A binder for this site on the DUF1876 domain-containing protein from Rhodococcus faced a mixed chemical problem. Aromatic and aliphatic side chains lay among arginines, a glutamate and the polar backbone of a strand, so covering the greasy surface risked burying polar groups without partners.

Target sequence: MNEQQWSVDLHLVEHTADGSEMSVSARARLVGLDCVTLEGAGRARLFARHSTAVTISREVAVARALADLSHRLLRSAADEEAVASRANRGGEEIGSPAQPDIG

Starting design, an 85-residue minibinder: SGFFDKYSPERKREFDSTLDAMGFTPEEKEQIRRAIDEDGVNYDFSDFERISPETRELARSNLRRFLRTNNPTHFFLGLQYLLKQ

Here is the predicted structure of the unmutated complex.
């Protein structure tokens, strides 16, 4: 069994201005990748008038950043597969047709 | 008397159509409207058509829990899924 450790750094910025246009921005950065830095972003409305609402705003922004990071990680894996497929075709003759199943 | 009365007719229609699309009754919509008034927060419900079905259901389930329990946590969480980011 080989153990690896990855972590996510979270950075939150609260944008508090006059009026009703307040927000929380969160960024989630995946740490432990060798060659690619992946970062997700999320935002939420900041309901600053209530402490419970502020906590919820922060949590929603973080959840959205983590979801965005998750999607970017999946896209990164898919892109790596596509690159490997092109390299494999480049090392062999072109002409490996893939016929889809009839559904 | 409430903060909601300051909304444009267009924004009020967006509020009504958004909650109708989630299956709320007129009584349920009035309860949610009253909570908005009590909080005095400017809520922009534009872009409902761009909200994913999954996120719409999260909004619906949290607002229904708010209506059942009167717990403000579910009110604010439900609204976060509906508000423009």
């Amino acid at each position: 069994m080989n153990e690896q450790q990855w972590s996510v750094d979270l950075h939150l910025v609260e944008h508090t201005a006059d009026g009703s246009e307040m927000s929380v921005s969160a960024r989630a950065r995946l740490v432990g990748l060798d060659c690619v830095t992946l970062e997700g972003a999320g935002r939420a409305r900041l309901f600053a008038r209530h402490s419970t609402a502020v906590t919820i705003s922060r949590e929603v922004a973080v959840a959205r950043a983590l979801a965005d990071l998750s999607h970017r990680l999946l896209r990164s894996a898919a892109d790596e597969e596509a690159v490997a497929s092109r390299a494999n075709r480049g090392g062999e003759e072109i002409g490996s047709p893939a016929q889809p199943d009839i559904g | 008397s409430g903060f909601f009365d300051k909304y444009s007719p267009e924004r009020k229609r967006e509020f009504d159509s958004t909650l109708d699309a989630m299956g709320f009754t007129p009584e349920e919509k009035e309860q949610i409207r009253r909570a908005i008034d009590e909080d005095g927060v400017n809520y922009d419900f534009s872009d409902f058509e761009r909200i994913s079905p999954e996120t719409r259901e999260l909004a619906r389930s949290n607002l229904r829990r708010f209506l059942r329990t009167n717990n403000p946590t579910h009110f604010f969480l439900g609204l976060q899924y509906l508000l423009k980011q």

All structures and binding effects described here, however plausible, were computed and not measured. Each mutant was built on, and compared with, the best design so far, called the incumbent.

## Mutant 1: Q80R

Gln80, in the binder's fourth helix, hydrogen-bonded to the target's Ser57, Arg64 and Arg45 backbone, and lay against Arg45, Phe47 and Val60. With arginine there, predicted binding was reduced. No reliable pose emerged, but a longer, positive side chain probably fitted poorly among the target's arginines and could not reproduce the amide's hydrogen bonds.

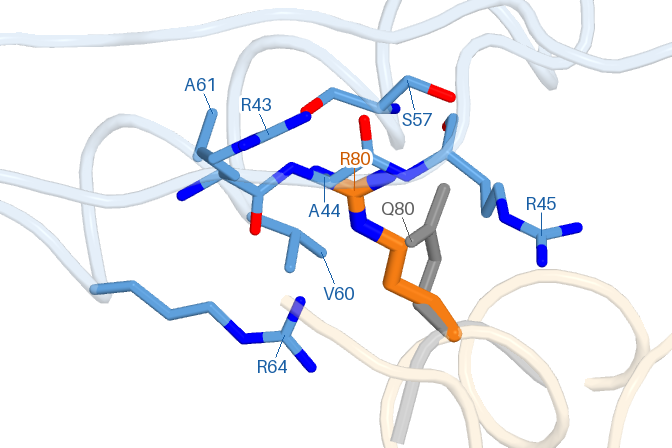
Q80R overlaid on the incumbent's pose, with the old side chain gray, the new one orange, and target residues including Arg45, Ser57, Val60 and Arg64 blue. Dashes in these pictures mark polar contacts in a single prediction; the description keeps to bonds found in a majority of the models.

## Mutant 2: L83Q

Leu83, in the binder's C-terminal tail, rested against the target's Arg45 and Phe47. Glutamine left predicted binding essentially unchanged and was not kept. It touched the same residues, suggesting that this position did not need a purely hydrocarbon side chain.

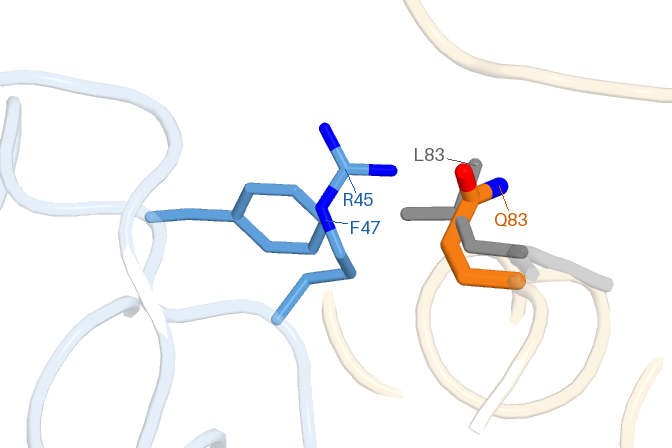
L83Q beside the target's Arg45 and Phe47.

## Mutant 3: G40N and F76L

Gly40, in a binder loop, grazed the target's Arg49, while Phe76 in the fourth helix sat against the target's Phe47, His50 and Ala53. The pair of mutations was predicted to destabilize the complex. The mutant could not be placed with confidence; losing either glycine's backbone freedom or the aromatic ring could have been responsible.

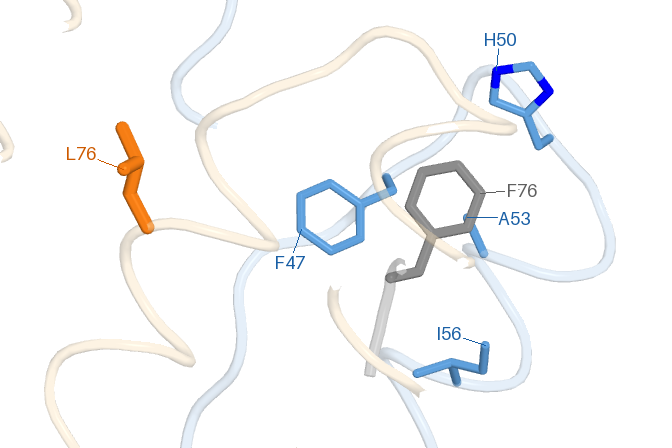
F76L superimposed on the incumbent's pose, with the target's Phe47, His50, Ala53 and Ile56.

## Mutant 4: T73R

Thr73, early in the binder's fourth helix, touched the target's Ile56. Arginine improved predicted binding, and this mutant became the incumbent. Arg73 kept the Ile56 contact and formed a salt bridge with the target's Glu59, while several contacts elsewhere rearranged. Its length probably let it cover hydrophobic surface and still deliver a charge to the glutamate.

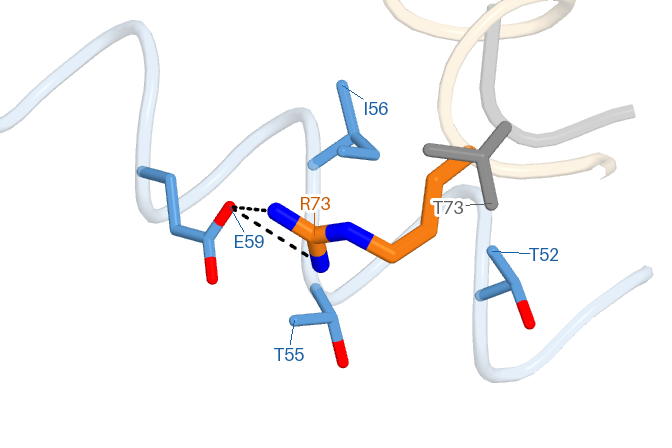
T73R with the target's Thr52, Thr55, Ile56 and Glu59.

## Mutant 5: Y43F and L83Q

The binder's loop residue Tyr43 leaned on the target's Phe47, and its Leu83 on both Arg45 and Phe47. The modelled interaction got stronger, and both mutations were carried forward.

In a shifted pose, both new residues kept those contacts, and Gln83 added a hydrogen bond to Arg45. The target's Phe47 gained a backbone hydrogen bond with binder Asn42 and contact with Phe76 and Leu79, while binder Asp39 lost its bonds to the target's His50. The earlier neutrality of L83Q pointed to Y43F or the combination, but Y43F was never tested alone.

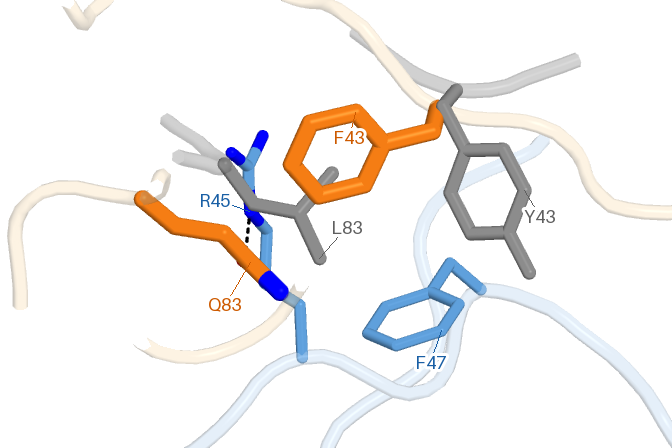
Y43F and L83Q near the target's Arg45 and Phe47.

## Mutant 6: F76V

The binder's Phe76 now lay against the target's Phe47, His50, Thr52, Ala53 and Ile56. Predicted binding was much weaker with valine. Val76 reached only Ala53 and Ile56, apparently too short to span the gap between the target's helix and its neighbouring loop.

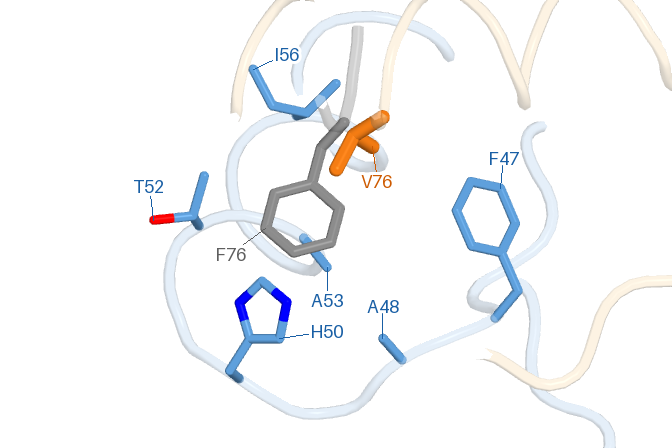
F76V amid the target's Phe47, His50, Thr52, Ala53 and Ile56.

## Mutant 7: V41A

Val41, in a binder loop, made only glancing contact with the target's Phe47 and Ala48. Trimming it to alanine was predicted to be very damaging. There was no trustworthy pose, and such light contacts did not explain the loss. Valine may have helped hold the loop in shape.

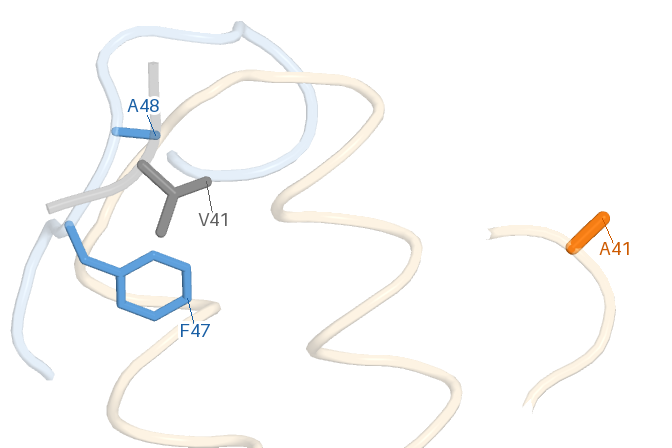
V41A placed on the incumbent's pose, next to the target's Phe47 and Ala48.

## Mutant 8: P72H

Pro72, near the start of the binder's fourth helix, touched the target's Thr52. Histidine was predicted to be tolerated, without displacing the incumbent. His72 found no lasting partner, and binder Gln83 lost its hydrogen bond to the target's Arg45, so neither that bond nor the proline contact seemed essential.

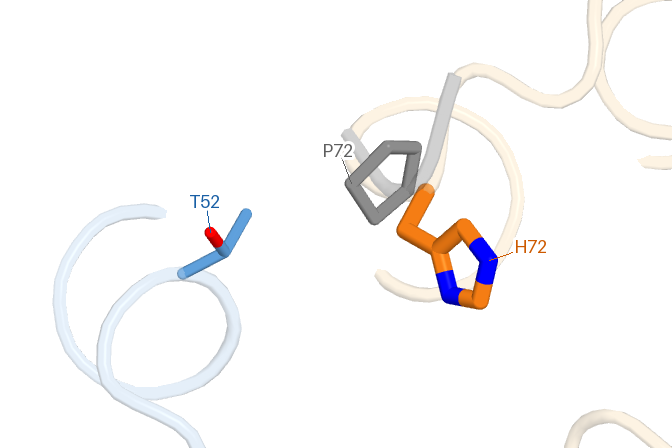
P72H and the target's Thr52.

## Mutant 9: F76A

Alanine removed the ring with which binder Phe76 covered the target from Phe47 to Ile56. Predicted binding was greatly reduced. Ala76 still touched those residues but no longer His50, Thr52 or Ala53. Since alanine suits helices well, lost packing was a likelier cause than a disturbed helix.

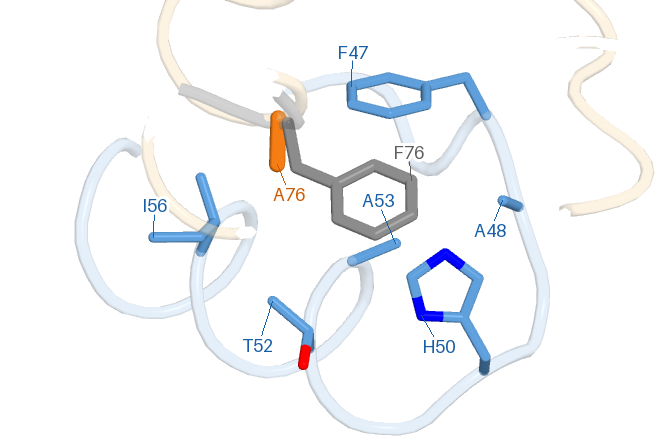
F76A with the target's Phe47, His50, Thr52, Ala53 and Ile56.

## Mutant 10: L79I and Q85D

Leu79, in the binder's fourth helix, met the target's Phe47, and the binder's last residue, Gln85, lay along the target's Arg64. The modelled interaction got much weaker. Ile79 still reached Phe47, but Asp85 only brushed the target's Arg45, and binder Phe43 came away from Phe47. Isoleucine's branching near the backbone or aspartate's short reach could each have contributed.

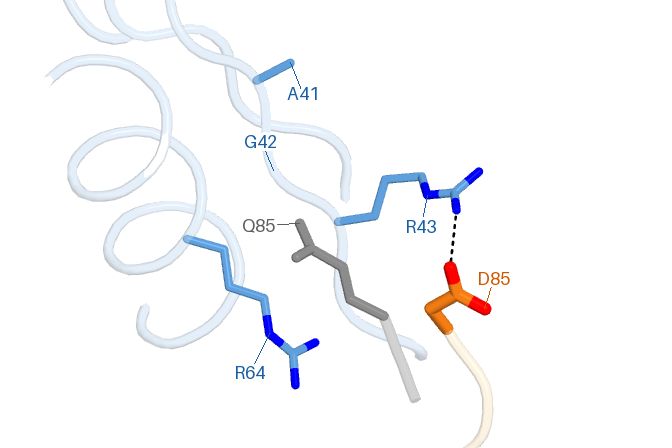
Q85D with the target's Ala41, Gly42, Arg43 and Arg64.

## Mutant 11: I51A and F76V

The binder's loop residue Ile51 had no consistent target contact, whereas its Phe76 bridged the target's loop and helix. Together the mutations were predicted to destabilize the complex severely, and the pose was uncertain. F76V alone had already been very costly, so little could be inferred about Ile51.

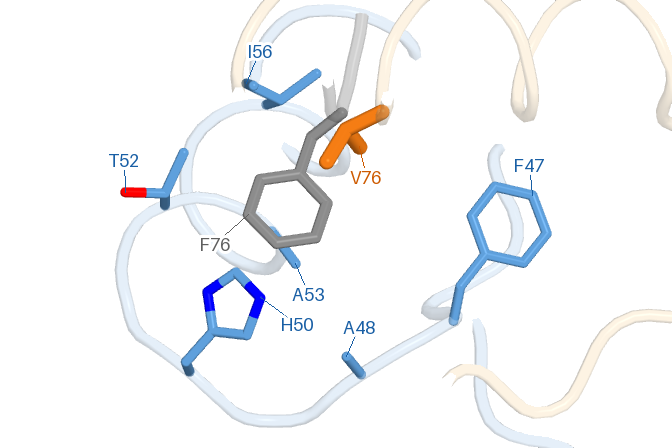
F76V in this mutant, with the target's Phe47, His50, Thr52, Ala53 and Ile56.

## Mutant 12: F76V and Q83R

The same valine replacement of binder Phe76 was paired with arginine at Gln83, which had hydrogen-bonded to the target's Arg45 and touched Phe47. Predicted binding was far weaker. No dependable model of the complex resulted. Arg83 might have been repelled by Arg45, but the missing ring was explanation enough.

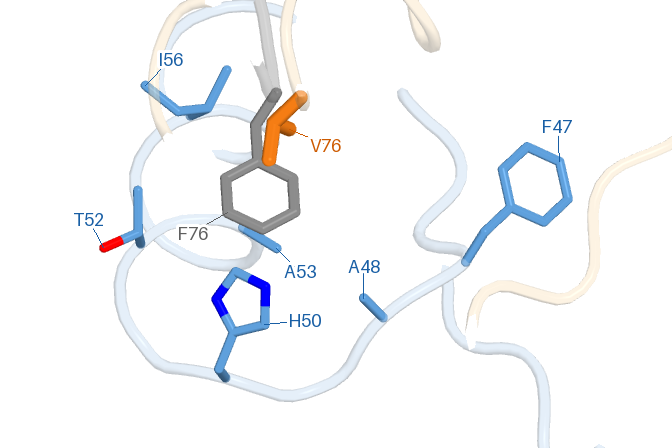
F76V facing the target's Phe47, His50, Thr52, Ala53 and Ile56.

## Mutant 13: L58Q

Leu58, in the binder's third helix, made no persistent contact with the target. With glutamine, predicted binding was about the same, and the incumbent stayed. Gln58 did not engage the target either, which probably explained why its polarity mattered little.

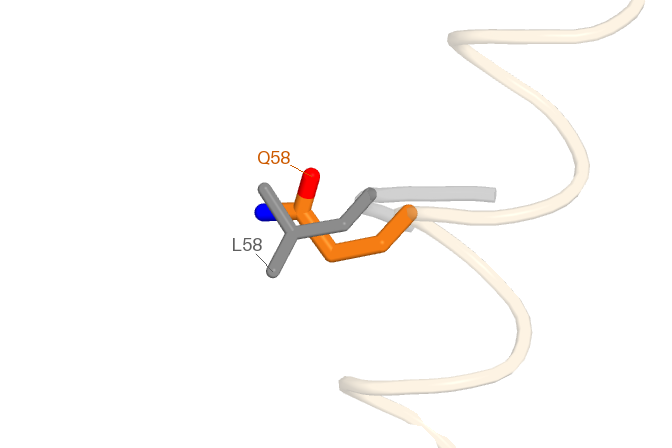
L58Q, with no target residue near enough to draw.

## Mutant 14: F76L

Leucine offered a sizeable aliphatic group where binder Phe76 met the target's Phe47, His50, Thr52, Ala53 and Ile56. The mutation was predicted to be highly damaging. Leu76 kept every partner except His50, while binder Pro72 slipped off Thr52. Hydrophobicity alone seemed insufficient: leucine, valine and alanine all lacked the broad, flat ring, and all missed His50.

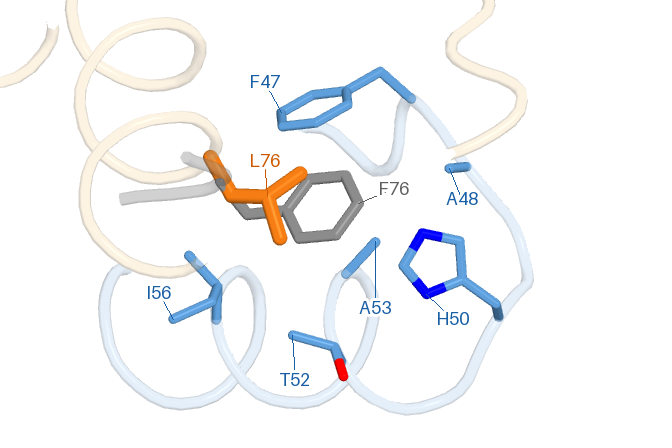
F76L among the target's Phe47, His50, Thr52, Ala53 and Ile56.

## Mutant 15: Y81L

Tyr81, at the end of the binder's fourth helix, had no stable partner on the target. Leucine was predicted to be advantageous, and the mutant became the incumbent.

Leu81 also stayed off the target, but the tail beyond it changed its contacts. Binder Gln83 traded its earlier hydrogen bond with the target's Arg45 for one to that residue's backbone, and its own backbone bonded to Arg64. Binder Gln85 bonded to the backbone of the target's Arg43. The benefit was probably indirect, arising from a better-seated tail.

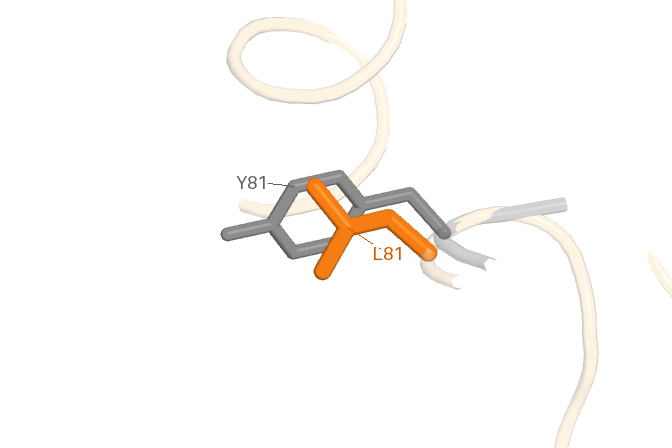
Y81L, with no target residue within drawing distance.

## Mutant 16: L79G

Glycine deleted the side chain by which binder Leu79 touched the target's Phe47. Predicted binding was reduced. Gly79 lost contact with the target, binder Gln83 lost its new hydrogen bonds, and a salt bridge between binder Asp47 and the target's Arg45 disappeared. Lost packing and a more flexible helix were both plausible causes.

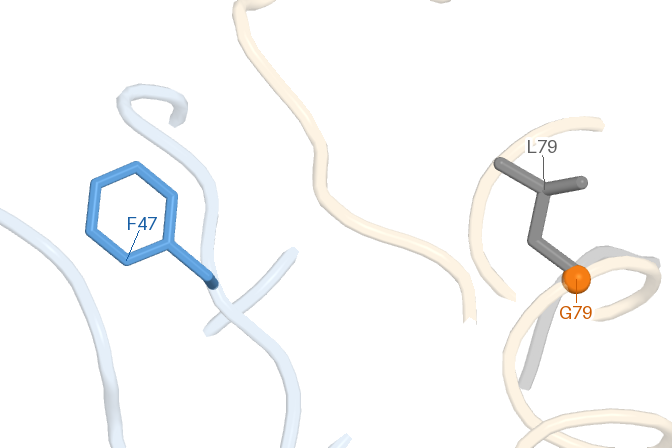
L79G beside the target's Phe47.

## Mutant 17: N42Y and Q85W

Binder Asn42 shared a backbone hydrogen bond with the target's Phe47, while binder Gln85 bonded to the target's Arg43 backbone and lay against Arg43 and Arg64. With aromatics at both positions, the modelled interaction got far weaker.

Tyr42 kept the backbone bond and touched the target's Arg45, and Trp85 met its Ser23, Arg43 and Arg45. However, the binder lost its Asp47 salt bridge and the bonds from positions 83 and 85 to the strand backbone. The rings may have crowded out polar partners around Arg45, though neither could be blamed individually.

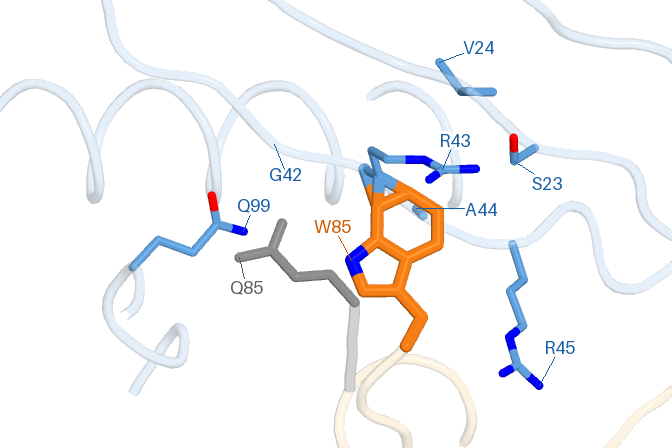
Q85W with target residues including Ser23, Arg43 and Arg45.

## Mutant 18: L79Y

Tyrosine introduced a larger side chain where binder Leu79 rested on the target's Phe47. This was predicted to destabilize the complex greatly. Tyr79 still touched Phe47, but binder Asn42 and Phe43 lost their hold on it, and the binder's Asp47 salt bridge broke. The extra bulk probably displaced the loop carrying those residues.

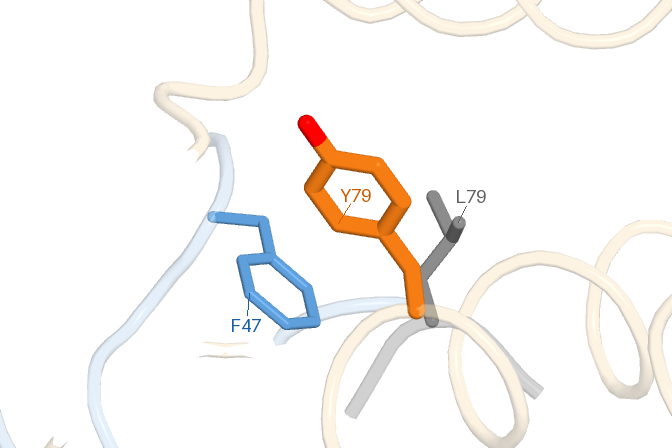
L79Y against the target's Phe47.

## The final design

Mutant 15 was the best overall, carrying Y43F, T73R, Y81L and L83Q. Its interface was modelled with confidence, and its predicted binding was far stronger than that of the starting design.

Final sequence: SGFFDKYSPERKREFDSTLDAMGFTPEEKEQIRRAIDEDGVNFDFSDFERISPETRELARSNLRRFLRTNNPRHFFLGLQLLQKQ

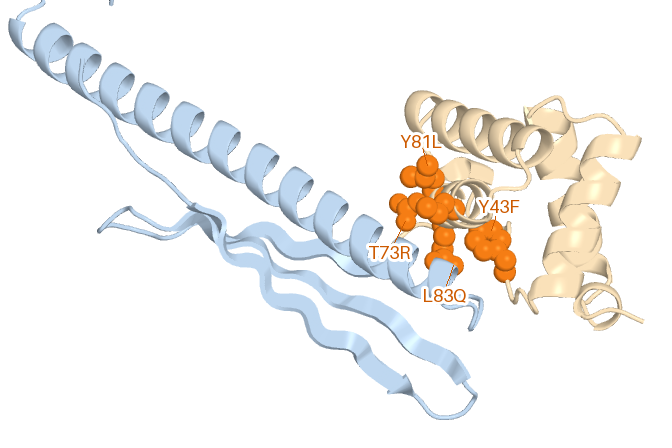
The whole final complex, with the target pale blue, the binder pale orange, and side chains that differ from the start as orange spheres.

## What the predictions favored

The predictions favored a helix and a loop that together enclosed the target's Phe47. On the binder's helix, position 76 needed phenylalanine over every smaller residue tried, and position 79 preferred leucine to glycine or tyrosine. The binder's loop supplied Val41, which did not tolerate alanine, along with Phe43 and a backbone hydrogen bond from Asn42.

Around that core, the models favored well-placed polar groups on the binder: arginine at 73 for the target's Glu59, glutamine at 80 for its Ser57 and Arg45 backbone, and Asp47 opposite Arg45. Glutamines at 83 and 85 bonded to the target's strand when leucine occupied 81, though their separate worth was not established.

The changes to avoid were shrinking the hydrophobic core, crowding the target's Phe47 and placing arginine at binder position 80. Bulky aromatics at 42 and 85, isoleucine at 79 and aspartate at 85 were also suspect, but they were tested only in double mutants.